Client: The target is an Hpt domain protein from Pirellulaceae: MNETQKARFSEALSRLAGDEEMLLILADIAIEDLPPMVVHLSEQLADDELTSAAATAHAMKGLLSSFETGTPTSELQALINAARSGNTSEAQALYTKTKPAIEQLLAEIETLVQNNQPS

The starting nanobody is: EVQLVESGGGVVQPGGSLRLSCAASGFTVSSYAMYWYRQAAGIERELIAAIRKSGKILYVDSVKGRFTISRDNSENTMYLQMNSLRAEDTGLYYCATVIIGSDGEIRRYWGQGTLVTVSS

Folding the sequences together gives this model.
């Protein structure tokens, strides 16, 4: 990992005791799993499928927590709570607000894999 | 319960071949990325090959072109075909997977390992 990436993910690396290989393994998992989850959550909220939306958001939060425990990952908890409370309008608004930052974090994770992947 | 069991290790001559197996239980091999590691005496385990959920395969340079990773979903098993073996390939070979729970917990599972000895 280069110095910019180490700085961006310094807290994630610290939680892994400095294990860069494990962080890259987790990034590899994330780039496979997160894109469908981002789409599914949008669809579930649009279809008022709040039980499924809460489950998807919870899984996204768990996976993203490997890289970032603060914003935007932490904001998924409010979305989960709104969905579990039956508040579709609140859950939709929270996702609309948070989704661009989730997509930016995913792009950073994708760059991490592309720049550090053995061939 | 997640379990991984390696088999197929043994003693071979330089230039020889072996096929290692990693039988999985408690999960489906195509649902998670899976890894081969090796450990020579006095050295930390090193990643040597990986197969992603998508089927994309990664090798370290020292084994590229000699080793082939694959999986068989009907047998729930991952394989490592090792050709053109060298003395430096001697070591304990482990398969592994990493599962991230919805709670964010990272769980790495290892097999017990299978010994490969390359000697004349």
């Amino acid at each position: 990992m280069n110095e910019t990436q180490k700085a961006r993910f310094s807290e994630a690396l610290s939680r892994l005791a400095g294990d860069e290989e494990m962080l890259l393994i987790l990034a590899d998992i994330a780039i496979e799993d997160l894109p469908p989850m981002v789409v599914h959550l949008s669809e579930q909220l649009a279809d008022d499928e709040l039980t499924s939306a809460a489950a998807t958001a919870h899984a996204m939060k768990g996976l993203l927590s490997s890289f970032e425990t603060g914003t935007p990952t932490s904001e998924l908890q409010a979305l989960i709570n709104a969905a579990r409370s039956g508040n579709t309008s609140e859950a939709q608004a929270l996702y609309t607000k948070t989704k661009p930052a989730i997509e930016q974090l995913l792009a950073e994770i994708e760059t991490l894999v592309q720049n550090n992947q053995p061939s | 319960e997640v379990q991984l069991v390696e088999s197929g290790g043994g003693v071979v001559q330089p230039g020889g071949s072996l096929r290692l197996s990693c039988a999985a239980s408690g999960f489906t091999v195509s649902s998670y990325a899976m890894y081969w590691y090796r450990q020579a005496a006095g050295i930390e385990r090193e990643l040597i090959a990986a197969i992603r959920k998508s089927g994309k395969i990664l090798y370290v340079d020292s084994v590229k072109g000699r080793f082939t990773i694959s999986r068989d979903n009907s047998e729930n098993t991952m394989y490592l075909q090792m050709n053109s073996l060298r003395a430096e390939d001697t070591g304990l070979y482990y398969c592994a997977t990493v599962i991230i729970g919805s709670d964010g917990e990272i769980r790495r599972y290892w097999g017990q390992g299978t010994l490969v000895t390359v000697s004349s």

How does it sit?

Consultant: All structures and outcomes here are computed, with no experimental confirmation. Numbering is sequential along each chain, not by an antibody scheme.

The binder's Y35 in CDR1 and V98, I100, I106 and R108 in CDR3 cover a hydrophobic, helical patch: target M22, I25, L26 and I29. In CDR2, R52, K53 and S54 meet the target's acidic D28, D33 and E32, respectively.

Client: Is Y35R/V98A likely to make the binder stickier?

Consultant: No, it is predicted to be far less sticky. Both original side chains touch target I25, and V98 also reaches target M22 and I29. The mutant has no reliable placement, perhaps because it brings charge to this greasy patch while covering less of it.

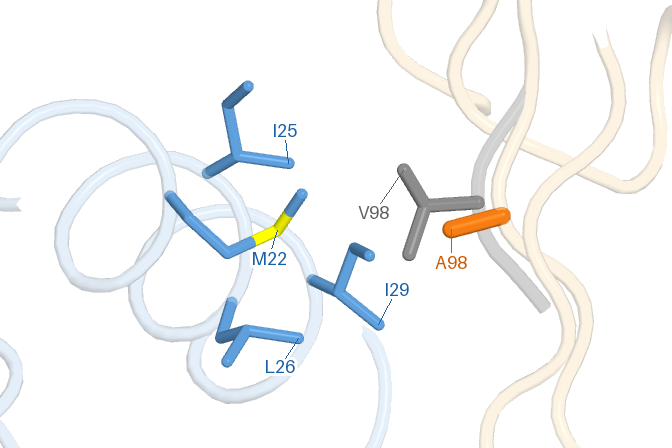
V98A overlaid on the earlier pose near target M22, I25, L26 and I29, with the old side chain gray, the new orange and the target blue. Only one of the repeated predictions is pictured each time, with dashes for its possible hydrogen bonds; the text counts only contacts that most of the models share.

Client: Does binding rise after I106V?

Consultant: No, predicted binding stays about flat. Valine still rests against target L26, so isoleucine's extra carbon seems dispensable.

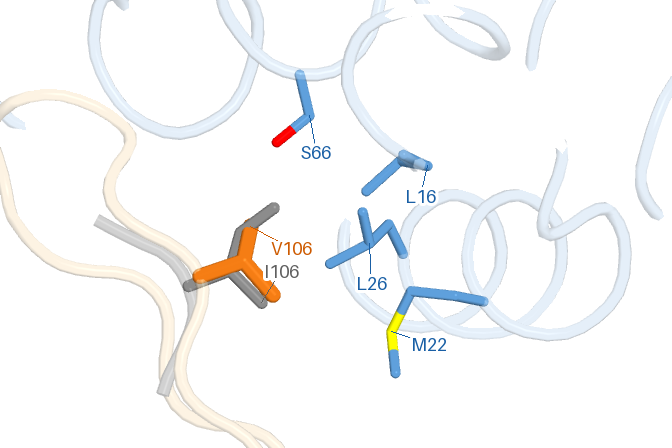
I106V with target L16, M22, L26 and S66.

Client: Does L58K compromise binding relative to the running best?

Consultant: No, it's a predicted improvement, and becomes the running best. This CDR2 leucine lies against target Q117. Lysine hydrogen-bonds to that residue and adds a salt bridge to target D28, suggesting that a polar side chain suits this edge better.

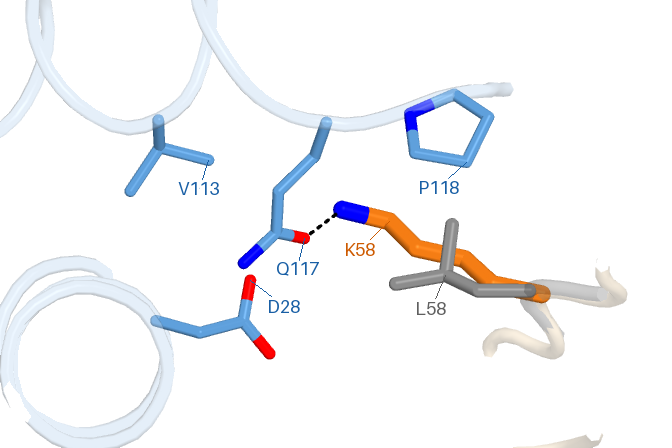
L58K with target D28 and Q117.

Client: Is R52N/K53D likely to make it stickier?

Consultant: No, expect it to be far less sticky. R52 and K53 form salt bridges with target D28 and D33, and the mutant cannot be placed with confidence. Removing two positive charges and adding a negative one probably mismatches this acidic stretch.

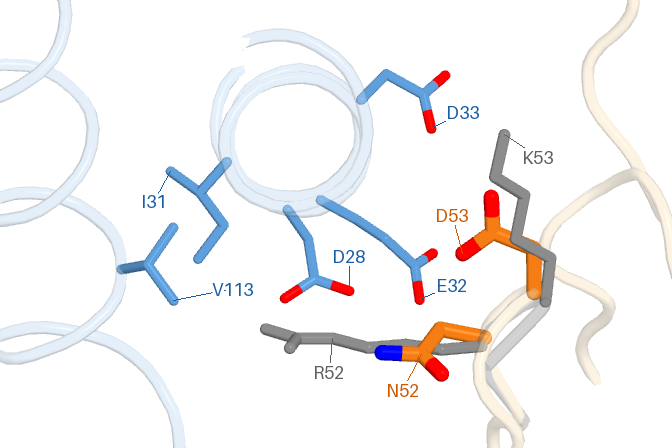
R52N/K53D overlaid on the earlier pose near target D28, E32 and D33.

Client: With K58 in place, does binding rise after I106V?

Consultant: No, computed binding again stays about level. Either side chain reaches target L26, and the running best keeps isoleucine.

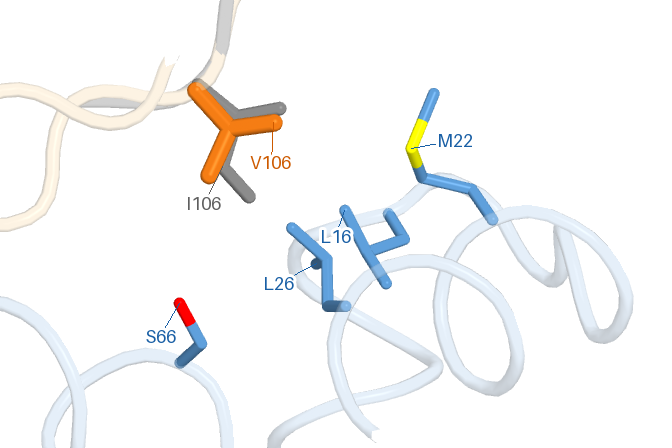
I106V near target M22 and L26.

Client: Does I100F compromise binding?

Consultant: Yes, severely, in the prediction. Binder I100 nestles among target L26, I29 and L63, whereas phenylalanine yields no dependable pose. Although hydrophobic, the rigid ring may be too bulky here.

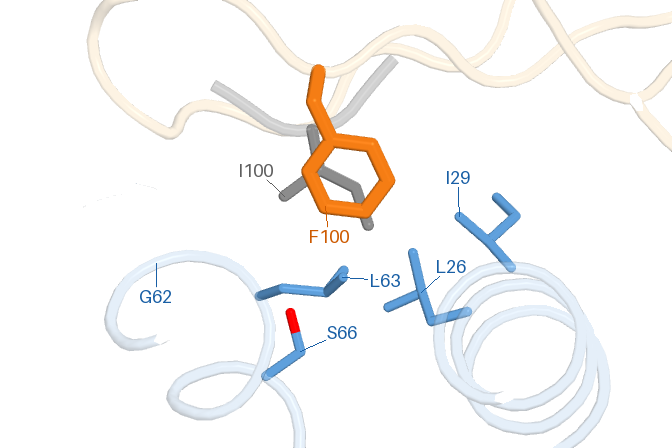
I100F with target L26, I29 and L63.

Client: Is R52Y/S54K likely to make it stickier?

Consultant: No, it is modelled as much less sticky. Tyrosine hydrogen-bonds to target D28 but cannot reproduce arginine's salt bridge. Lysine gives up serine's hydrogen bonds to target E32 and only grazes it. A positive charge near an acid apparently isn't enough, though either replacement could contribute.

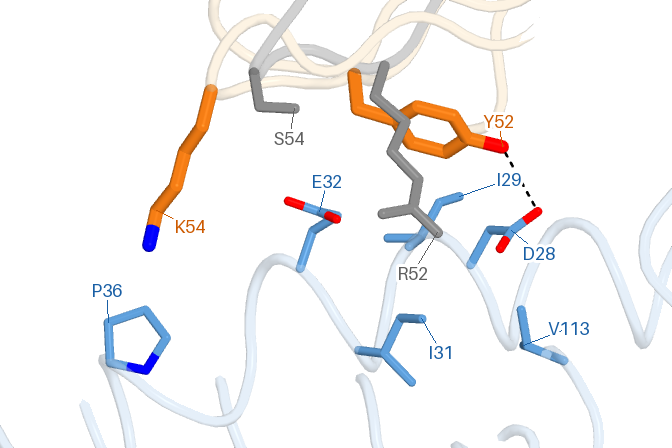
R52Y/S54K with target D28, I29, E32 and P36.

Client: Does binding rise after Y35W?

Consultant: No, predicted binding falls sharply. Tryptophan touches target I25 just as tyrosine does, so the contacts don't explain the drop.

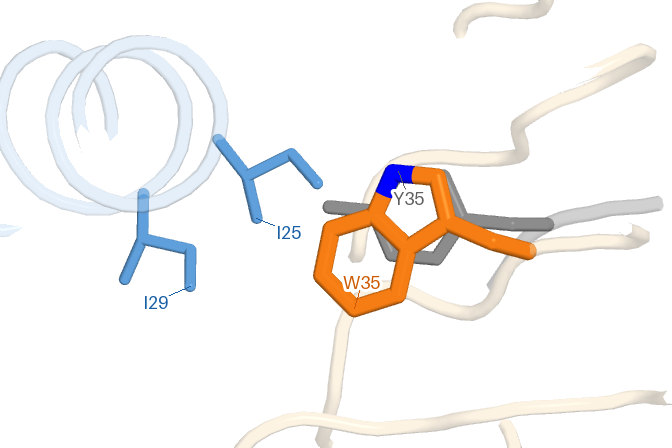
Y35W with target I25 and I29.

Client: Does G101E/R108Q compromise binding?

Consultant: No, it is predicted to roughly match the running best, which stays. Binder position 101 skims target G62 either way. Glutamine loses arginine's salt bridge to target D19 and most of its contact with target M22, so these may be dispensable, unless G101E compensates.

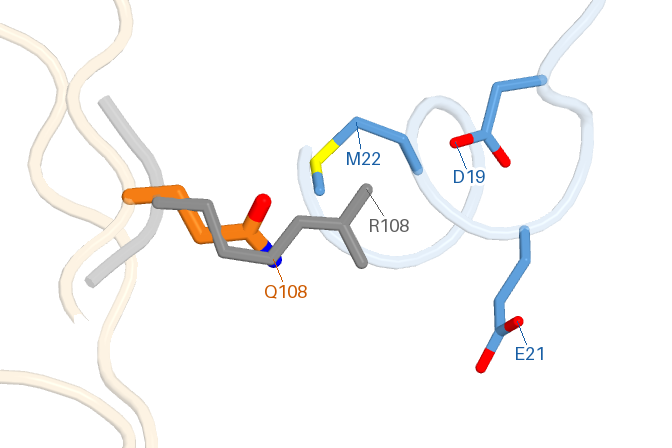
R108Q with target D19, E21 and M22.

Client: Is R52Y alone likely to make it stickier?

Consultant: No, expect it to be less sticky. Tyrosine leans on target D28 and E32 without the salt bridge. Binder K56 gains a salt bridge to target E32, but binder S54 and K58 each lose hydrogen bonding. The drop is milder than with R52Y/S54K, suggesting S54K adds its own cost there.

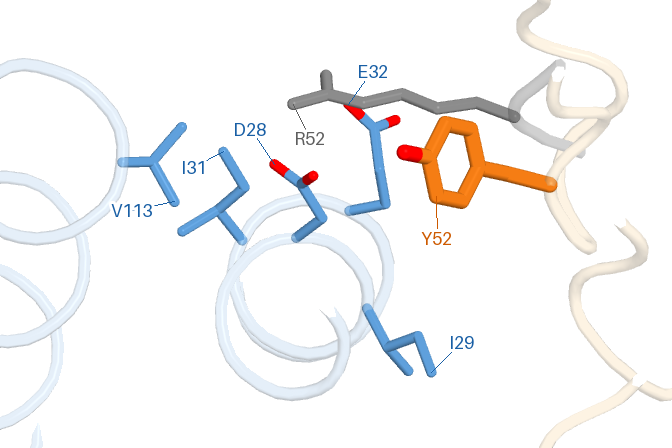
R52Y with target D28 and E32.

Client: Does binding rise after S54H/G101H?

Consultant: No, modelled binding falls steeply. Binder H54 keeps the backbone hydrogen bond to target E32 but loses serine's other bond to it. Binder H101 loses glycine's faint contact with target G62, and neighboring I100 leaves target I29. Either replacement could be responsible.

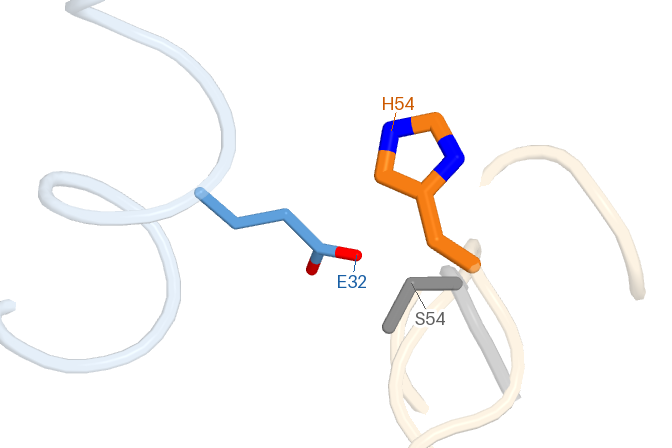
S54H with target E32.

Client: Does K58S/S102E compromise binding?

Consultant: No, predicted binding about matches the running best, so neither is kept. Serine loses lysine's links to target D28 and Q117, while binder position 102 goes from touching target H58 to a backbone hydrogen bond with it. These may cancel, or lysine's bonds may matter less than being rid of leucine.

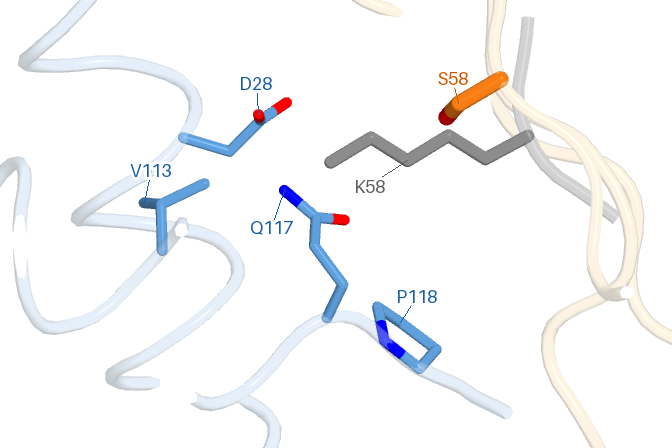
K58S with target D28 and Q117.

Client: Is Y35I likely to make it stickier?

Consultant: No, it is computed to be far less sticky. Tyrosine rests on target I25, while the isoleucine mutant finds no convincing pose. Hydrophobicity alone seems insufficient; given the tryptophan result, tyrosine's particular shape or hydroxyl may matter.

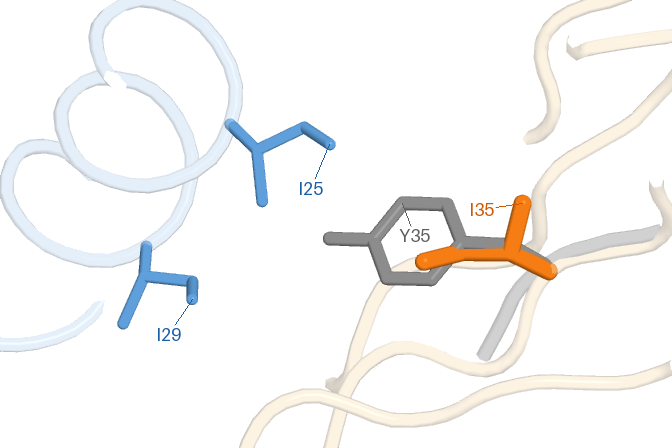
Y35I overlaid on the earlier pose near target I25 and I29.

Client: Does I100W compromise binding?

Consultant: Yes, the predicted loss is large. Tryptophan still meets target L26, I29 and L63, so lost contacts don't account for it. As with phenylalanine, crowding is a plausible cause.

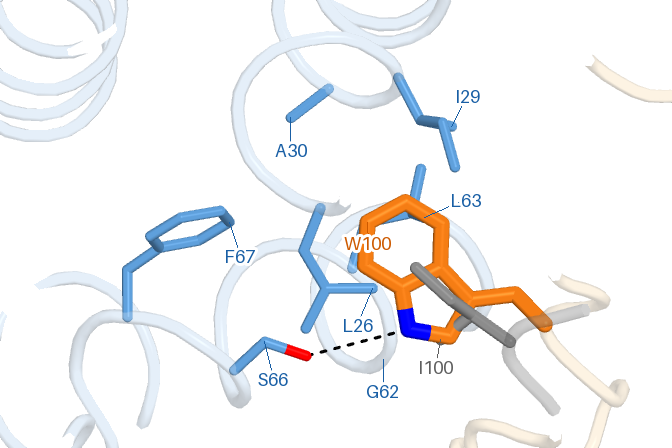
I100W with target L26, I29, L63 and F67.

Client: Is Y35L/K53N likely to make it stickier?

Consultant: No, expect it to be much less sticky. This removes the ring against target I25 and the charge paired with target D33, leaving no trustworthy pose. Other replacements of binder Y35 fare badly alone, so K53N's share is unclear.

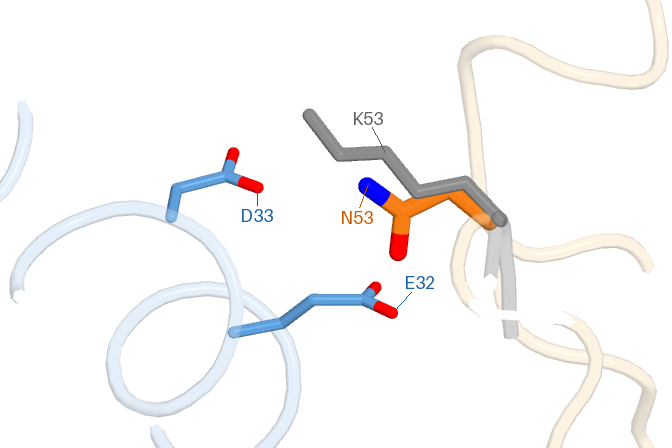
K53N overlaid on the earlier pose near target E32 and D33.

Client: Does binding rise after I100V/I106V?

Consultant: Yes, predicted binding rises, and this mutant becomes the running best. Binder V100 keeps target L63 but releases target L26 and I29, while binder V106 still covers L26. Since I106V alone changes little, I100V probably drives the gain, alone or in combination. Fewer contacts don't explain an improvement, but a cramped site would fit both this and the aromatic results.

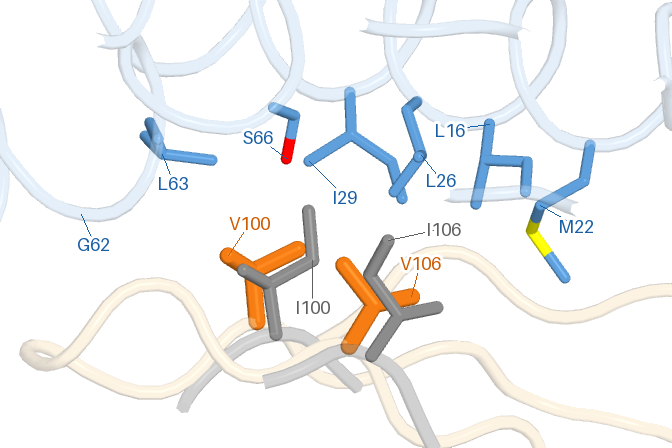
I100V/I106V with target L26, I29 and L63.

Client: Does R52D compromise binding?

Consultant: Yes, modelled binding suffers greatly. Arginine pairs with target D28 and lies along target E32; aspartate leaves the placement uncertain, probably because those acids repel it.

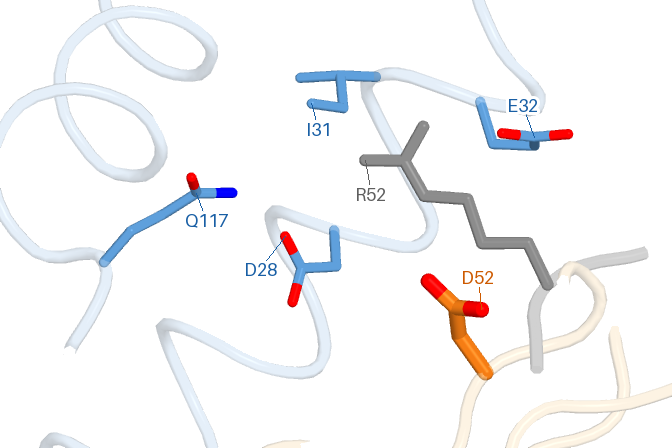
R52D overlaid on the earlier pose near target D28 and E32.

Client: Is D103Y/G104N likely to make it stickier?

Consultant: No, it is predicted to be far less sticky. In CDR3, D103 brushes target H58 and G62, and G104 brushes target G62, S65 and S66. Tyrosine makes no lasting contact, while asparagine settles against target S65. These modest shifts explain little; the loop may need aspartate, or glycine's flexibility, to turn.

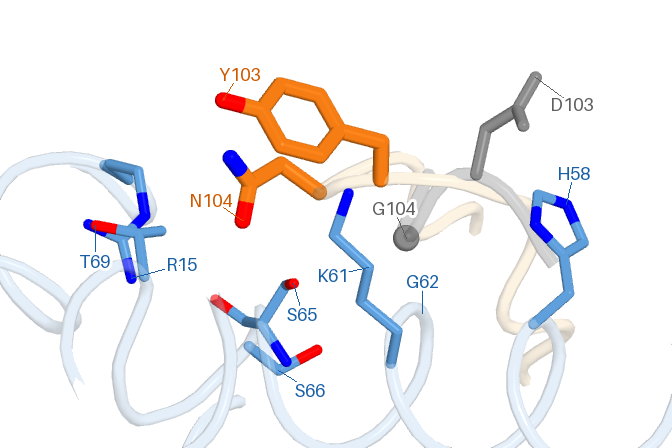
D103Y/G104N with target H58, G62, S65 and S66.

Client: Does binding rise after G101T?

Consultant: Yes, computed binding rises, giving a new running best. Threonine only skims target G62, as glycine does, so the contacts offer no explanation. It might stiffen CDR3 in a useful shape.

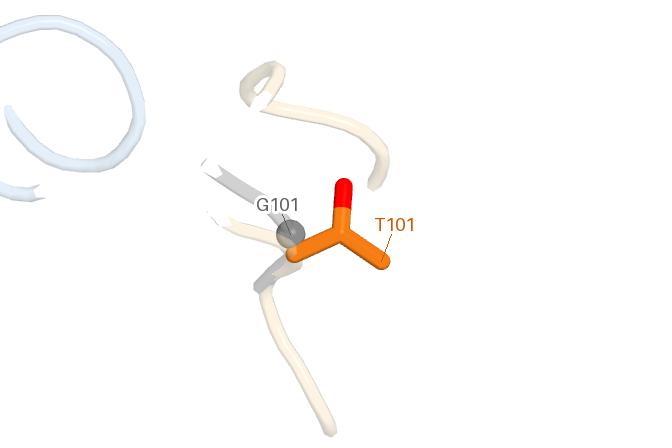
G101T, with no target residue close enough to be drawn.

Client: Which design is best overall?

Consultant: The one carrying L58K/I100V/G101T/I106V, predicted to bind far better than the start, with a confidently modelled interface: EVQLVESGGGVVQPGGSLRLSCAASGFTVSSYAMYWYRQAAGIERELIAAIRKSGKIKYVDSVKGRFTISRDNSENTMYLQMNSLRAEDTGLYYCATVIVTSDGEVRRYWGQGTLVTVSS

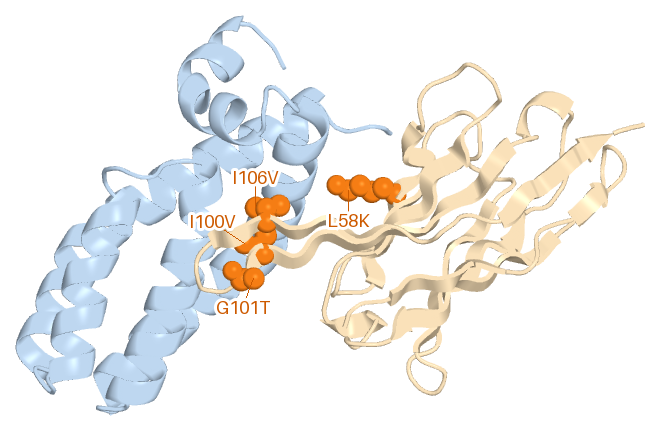
The final complex, with the target pale blue, the binder pale orange and side chains differing from the start as orange spheres.

Client: What does this target want from a binder?

Consultant: The predictions favor closely fitted hydrophobic contacts beside a polar CDR2. On the binder, that means tyrosine at 35 against target I25, and compact aliphatic residues in CDR3: V98 over target M22, I25 and I29, V100 against target L63, and valine or isoleucine at 106 against target L26.

For the acidic stretch, they favor binder R52 and K58 facing target D28, K53 facing target D33, and a small hydrogen-bonding S54 at target E32. Support for binder K53, S54 and V98 comes only from paired replacements. Threonine is favored at binder position 101, while 102 and 108 appear more tolerant.

They disfavor aromatic bulk at binder position 100, replacing Y35, removing or reversing R52's charge, and the D103Y/G104N pair.